# Reading a minibinder's interface with a PaaX-like domain

The surface this binder covers has an exposed strand edge, a neighbouring helix and a largely hydrophobic sheet face. It belongs to the central Cas2-like domain of a PaaX-like transcriptional repressor protein from Candidatus Nomurabacteria.

Target sequence: MIISFDIPEKDRHIRHWLRNQIKIFGYKMLQQSLWIGPGPLPPSFLKRLEDLNIGKNVKTFKITKVNN

Starting binder, 93 residues: NPPNKVRRFELPLEISPDGNRIRFIVDGLEFFVRISEDGKTVRVAWRRESEAGKSPPTHSEIFPAPPGQPVVKVLLVIGVLVAVRVLDELAAQ

In silico complex, binder last:
């Protein structure tokens, strides 16, 4: 699972909080705004992003390897 | 216009046997990412999946490859960053 986020500088405390949360979920940084982790993010965490009005600034990508 | 919801995508991923190329599909867009023979540049090319006429991708960009990183990681990072930008550009139309 990859998470991408693009949070404006004015909301930097939310960005710091978000980074700390995904570290707790076992995600590792690929680059500053792109992180990779073992499993889906909890639905309650995704709802909290929406409650903080940053849901539109976040994308997730579920990676599935294809046999070829 | 964009709703306040986390957008969630599937990303089926193929990695070449030599690890020097990847191909993935996001939201109906097909991305091809490869490292140059000298290892210094990465090319990202993409097309709509519906353009299955076997023509080459019509979009292509070249990026410097960060040194000292595993090649597959470099390809995935650069490829996904381009995909994020393309998805945002399409959503703004």
């Amino acid at each position: 699972m990859i998470i991408s986020f693009d949070i404006p500088e004015k909301d930097r405390h939310i960005r710091h909080w978000l980074r700390n949360q995904i570290k707790i979920f076992g995600y590792k940084m690929l680059q500053q705004s792109l992180w990779i982790g073992p499993g889906p993010l909890p639905p309650s965490f995704l709802k909290r992003l929406e409650d903080l009005n940053i849901g539109k600034n976040v994308k997730t990508f579920k990676i599935t390897k294809v046999n070829n | 216009n964009p709703p306040n919801k986390v957008r969630r995508f599937e990303l089926p991923l193929e990695i070449s046997p030599d690890g020097n190329r990847i191909r993935f599909i996001v939201d109906g867009l097909e991305f091809f990412v490869r490292i140059s023979e000298d290892g210094k540049t990465v090319r990202v090319a993409w097309r709509r999946e519906s353009e299955a006429g076997k023509s080459p991708p019509t979009h292509s960009e070249i990026f410097p490859a960060p040194p000292g990183q595993p090649v597959v990681k470099v390809l995935l990072v650069i490829g996904v960053l381009v995909a994020v930008r393309v998805l945002d550009e399409l959503a703004a139309q």

The binder's first strand runs alongside target residues V58 to V66. Its N-terminal loop meets the target helix around L46 and E50, while its own helix covers target I2, L30, L34 and F61.

All structures and binding effects here are computed, with no experimental measurements behind them. Each step mutates the binder and is compared with the best design so far.

## The paired strand and the helix beside it

Problem: What does R7L + V80A do to the starting design?

Solution: Predicted binding is much weaker. L7 keeps the backbone hydrogen bonds to target V58 and T60 and adds contact with K59. In the helix, V80 reaches target I2, L34 and F61, but alanine reaches only L34. A hollow in this hydrophobic patch is a plausible cost, though R7L may contribute.

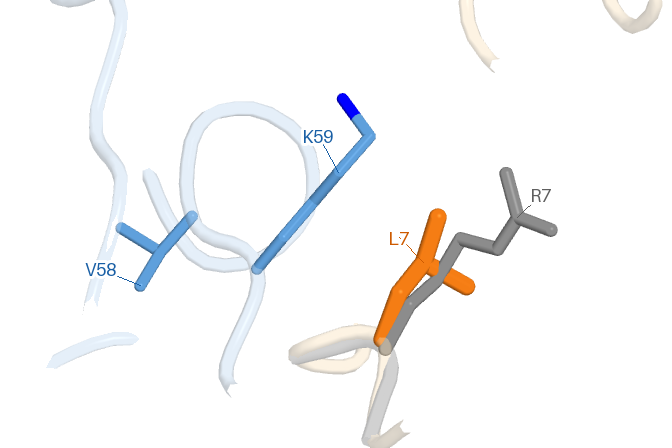
R7L beside target V58 and K59, with the old side chain in gray, the new one in orange and target residues in blue. These views use one predicted model apiece and draw its polar contacts as dashes; the text counts only contacts that most of the models share.

Problem: How does P12K + I15L, farther along the strand, fare?

Solution: It is predicted to be neutral and is not kept. Before and after, position 12 only grazes target T64 and V66, and position 15 only grazes K65. Binder E10 gains a hydrogen bond to target T64, without evident benefit.

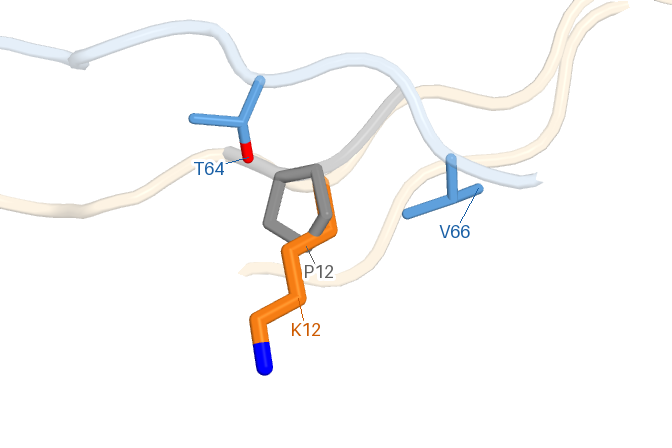
P12K near target T64 and V66.

Problem: What follows from K5D + L13E + E14G?

Solution: Computed binding goes down sharply, and the binder sits differently. L13 had rested against target I63 and made backbone hydrogen bonds to T64 and V66. E13 instead forms a salt bridge with target K65. D5 loses contact with target E50, and G14 only brushes V66 and its neighbours. The salt bridge apparently cannot make up for the combined losses.

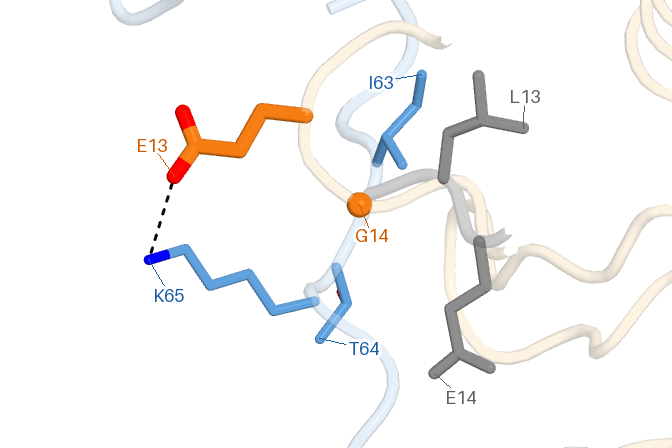
L13E and E14G near target I63, T64 and K65, with the old binder laid onto the new pose.

Problem: And E10Q + L13Y?

Solution: This variant is expected to be a weaker binder. Q10 still lies against target K62, while Y13 keeps the strand pairing and extends from target I63 to T64 and K65. Elsewhere, contacts shift: binder V26 loses target F61, K73 loses L30, and L76 trades I2 for I63. The larger ring may unsettle the surrounding fit.

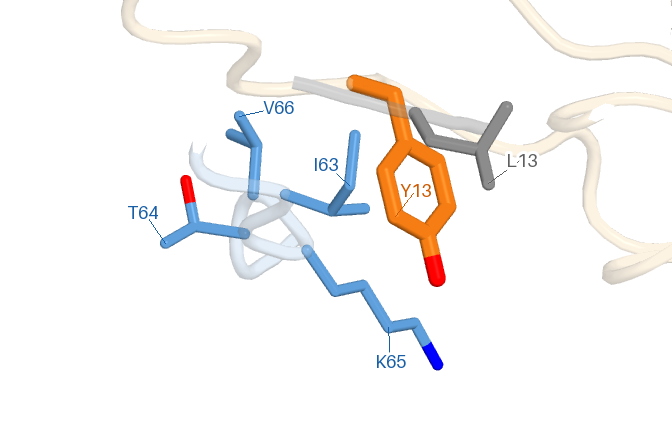
L13Y beside target I63, T64, K65 and V66.

## Around target F61

Problem: What is the effect of F9Y + L81M?

Solution: Predicted binding is about the same, so the starting design stays. Y9 preserves phenylalanine's contacts with target K59 and F61. Binder R7 gains a hydrogen bond to the backbone of target K56 and settles against the like-charged K59. M81 retains target Q31 but loses L34, so gains and losses may cancel.

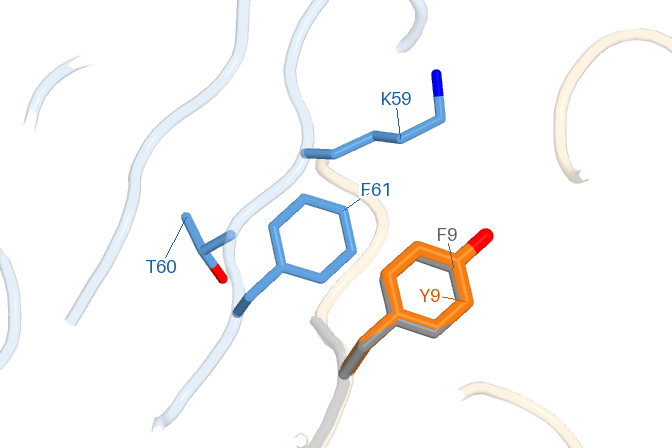
F9Y beside target K59, T60 and F61.

Problem: How do the aromatic mutations R8F + E14Y + V80F perform?

Solution: The combination is predicted to be deleterious. F8 still touches target L46, and position 14 moves from target V66 to N68. F80 keeps target I2 and L34 but exchanges F61 for I63, while binder L76 loses I2. Phenylalanine may be too bulky for valine's place, although it is not tested alone.

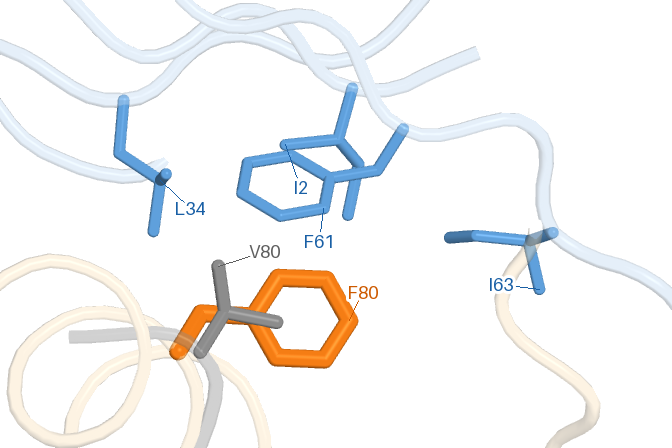
V80F among target I2, L34, F61 and I63.

Problem: What happens with K5E + V84T?

Solution: Computed binding is essentially unchanged, and neither mutation is kept. T84 touches target F61 just as valine does, probably because the two have similar branched shapes. E5 largely gives up contact with target E50, and binder V6 loses its backbone hydrogen bond to target G55, at no apparent net cost.

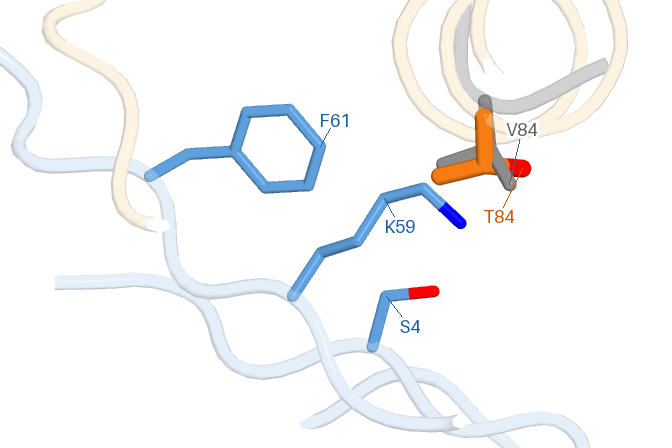
V84T near target S4, K59 and F61.

Problem: What about R7E + L11Y in the strand?

Solution: Predicted binding is far weaker, and the binder cannot be placed reliably. Originally, R7 pairs with target V58 and T60, and L11 nestles against F61 and I63. Tyrosine could crowd that hydrophobic spot, but there are no dependable new contacts to separate this from the charge reversal.

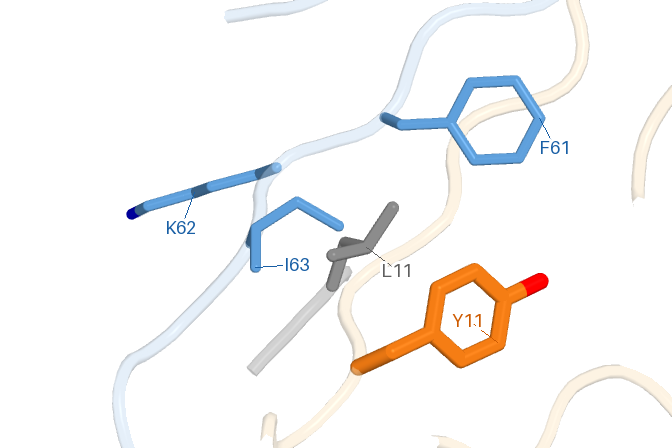
L11Y with target F61, K62 and I63.

Problem: Where does R7T + F9V + I15W lead?

Solution: It is predicted to be strongly deleterious. Positions 7 and 9 keep their backbone pairing, and W15 adds a backbone hydrogen bond to target N67. V9 still touches target F61 but no longer K59, which T7 now contacts. Binder V26 also loses target F61. Pairing alone seems insufficient, and the missing ring may leave F61 poorly covered.

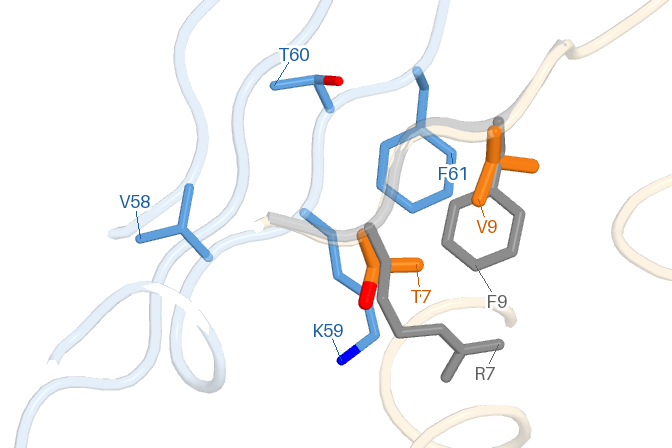
F9V and R7T along target V58, K59, T60 and F61.

Problem: What does L76A + L87A do in the helix?

Solution: Computed binding drops steeply. L76 loses its contact with target I2, and L87 its contact with F61, as alanine is too short to replace either. Binder K73 also loses target L30. Together, these leucines probably help seat the helix on the sheet.

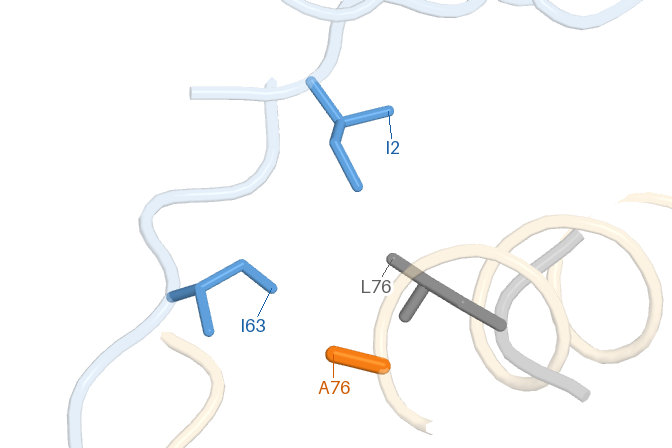
L76A near target I2 and I63.

Problem: How does F9K + E14R + V80A compare?

Solution: It is expected to be a much weaker binder, with no trustworthy arrangement of the complex. F9 and V80 both touch target F61 in the starting design, while E14 touches V66. Replacing a ring with a charge and shortening the valine plausibly strips F61 of hydrophobic cover.

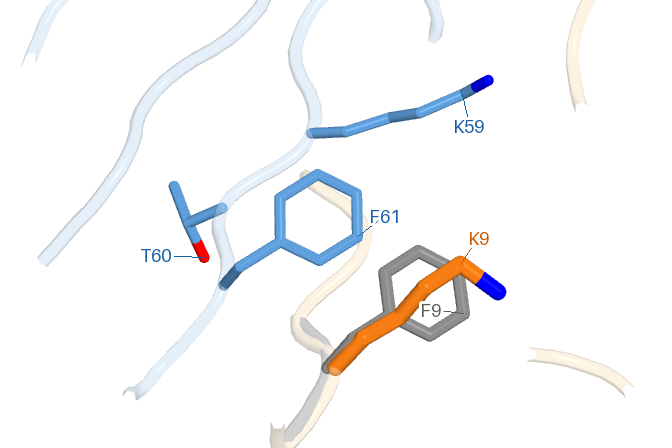
F9K with target K59, T60 and F61.

## The strand edge and the N-terminal loop

Problem: What comes of R7Q + E10P?

Solution: Predicted binding falls a long way, and the binder's position becomes uncertain. E10 had leaned against target K62, between binder residues 9 and 11, which both pair with the target backbone. Proline restricts backbone shape and lacks an amide hydrogen, so it may distort this strand. R7Q could also play a part.

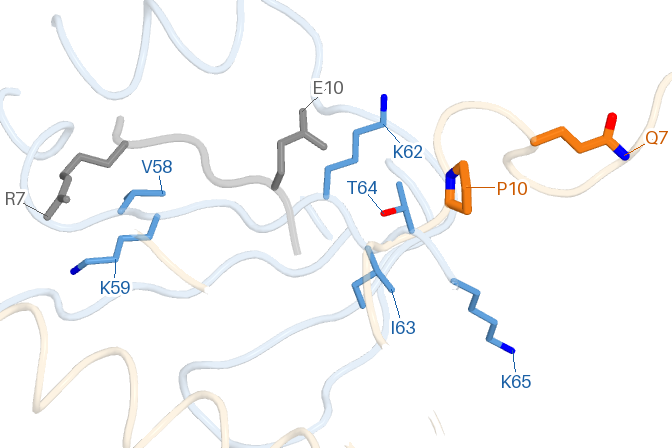
R7Q and E10P near target V58, K59 and K62 to K65, with the variant laid onto the earlier design's pose.

Problem: What is the result of V6A + L81I?

Solution: The pair is predicted to be highly deleterious. V6 fits among target L46, L49, G55 and V58, whereas A6 keeps only V58 and the backbone hydrogen bond to G55. I81 loses target L34. Since M81 also loses that contact in a neutral variant, the underfilled pocket at position 6 is the likelier cause.

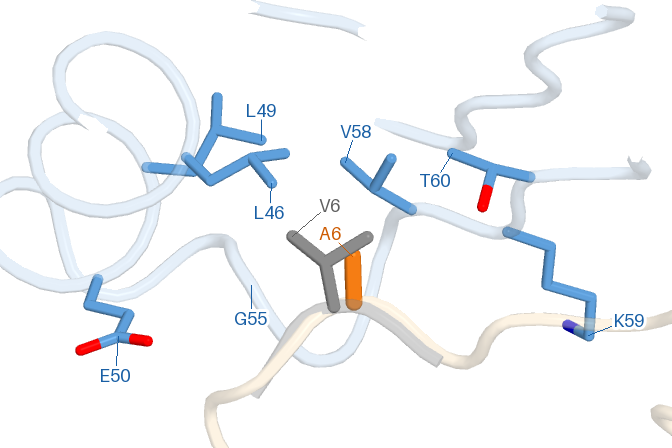
V6A among target L46, L49, E50, G55, V58, K59 and T60.

Problem: What does R8Q + F9Y bring?

Solution: Predicted binding is stronger, and this becomes the best design so far. Q8 largely withdraws from target L46, while Y9 keeps the contacts with K59 and F61. Binder R7 again gains a hydrogen bond to the backbone of target K56 and contact with K59. Those changes also appear with the neutral F9Y + L81M, so the contacts do not fully explain the gain.

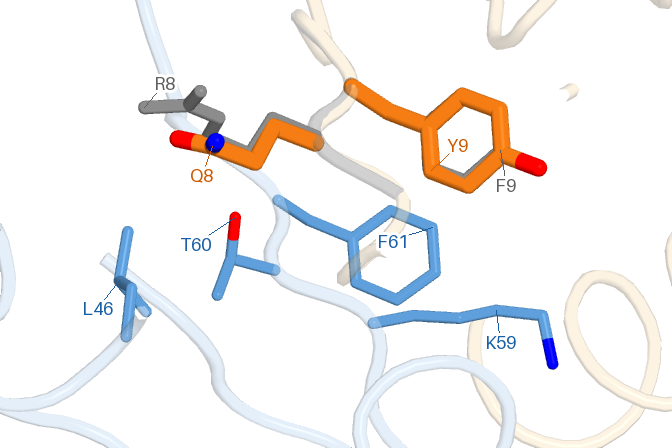
F9Y and R8Q near target L46, K59, T60 and F61.

## The sheet face and its flanks

Problem: With Q8 and Y9 in place, how does V77M + L87S fare?

Solution: Computed binding goes down markedly, and no reliable pose emerges. V77 had covered target L30, and L87 had covered F61. Small, polar serine is a poor substitute for leucine against an aromatic ring. That reading fits the earlier result involving L87A, though neither variant isolates position 87.

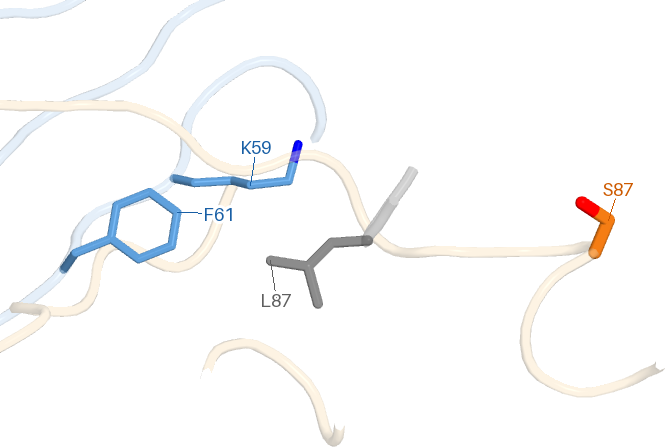
L87S near target K59 and F61, with the variant laid onto the earlier design's pose.

Problem: What does K5R + L11M + E14S do to the same design?

Solution: It is predicted to be beneficial, and all three mutations carry forward. L11 touches target F61 in this background, while M11 reaches both F61 and I63 with the backbone pairing intact. Positions 5 and 14 remain peripheral, and binder P2 gains contact with target K56. Flexible methionine may fit the patch better, but the credit belongs to the set.

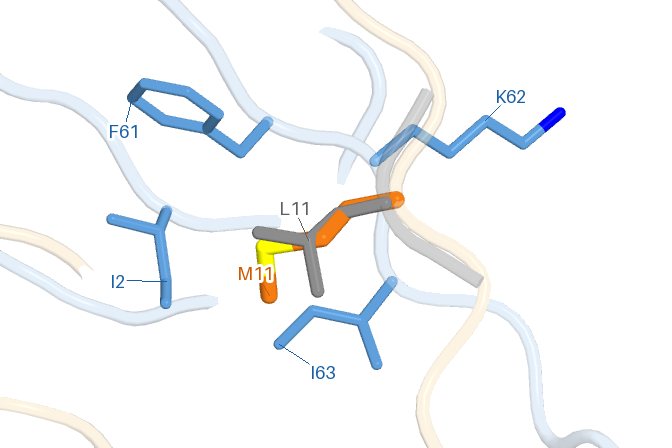
L11M among target I2, F61, K62 and I63.

Problem: Building on that design, what does N4Y + Y9R do?

Solution: Predicted binding is much weaker. N4 had hydrogen-bonded to the backbone of target E50 and G55. Y4 instead bonds to the backbone of target P43 and lies against L46, K47 and E50. The binder loses its hydrogen bonds from V6 to target G55 and from R7 to K56. R9 still touches target F61 but loses K59, perhaps through charge repulsion.

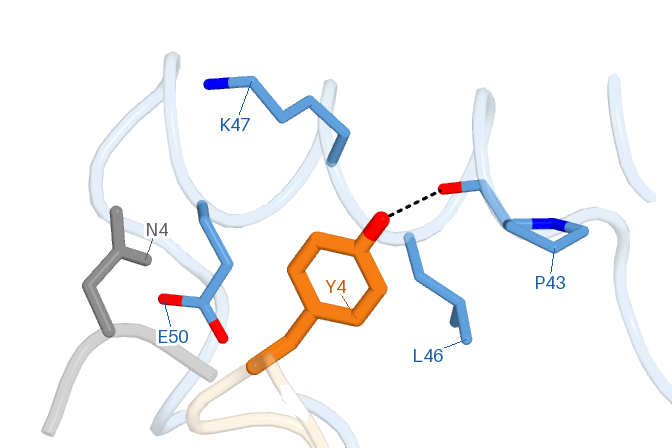
N4Y near target P43, L46, K47 and E50, with the old binder laid onto the new pose.

## What this target wants

The best design overall carries K5R + R8Q + F9Y + L11M + E14S. It is expected to be a stronger binder than the start, and its interface is modelled with confidence.

Final binder: NPPNRVRQYEMPLSISPDGNRIRFIVDGLEFFVRISEDGKTVRVAWRRESEAGKSPPTHSEIFPAPPGQPVVKVLLVIGVLVAVRVLDELAAQ

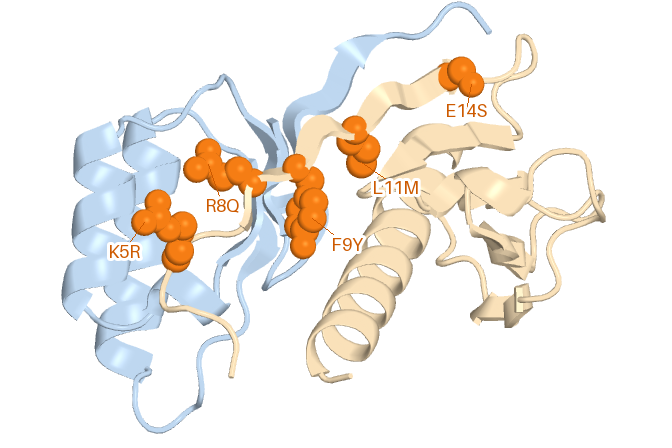
The final complex, with the target in pale blue, the binder in pale orange and side chains that differ from the start as orange spheres.

The predictions favor an unbroken strand pairing through binder positions 7, 9, 11 and 13, with hydrophobic cover over target F61 and I63. That means an aromatic ring at 9, methionine or leucine at 11, and leucine at 13. Arginine looks preferable at 7, although it is never changed alone.

In the binder's loop, they favor N4 for hydrogen bonds to the target backbone and V6 for the pocket by target L46 and L49. In its helix, they favor medium-sized aliphatic residues at 76, 77, 80 and 87. Binder positions 5, 12, 15 and 84 appear more forgiving.

Since every step combines mutations, these preferences are inferences. The predictions argue against shrinking the hydrophobic anchors, forcing rings into positions 4, 11, 13 or 80, placing charges at 9 or 13, and putting proline in the middle of the paired strand.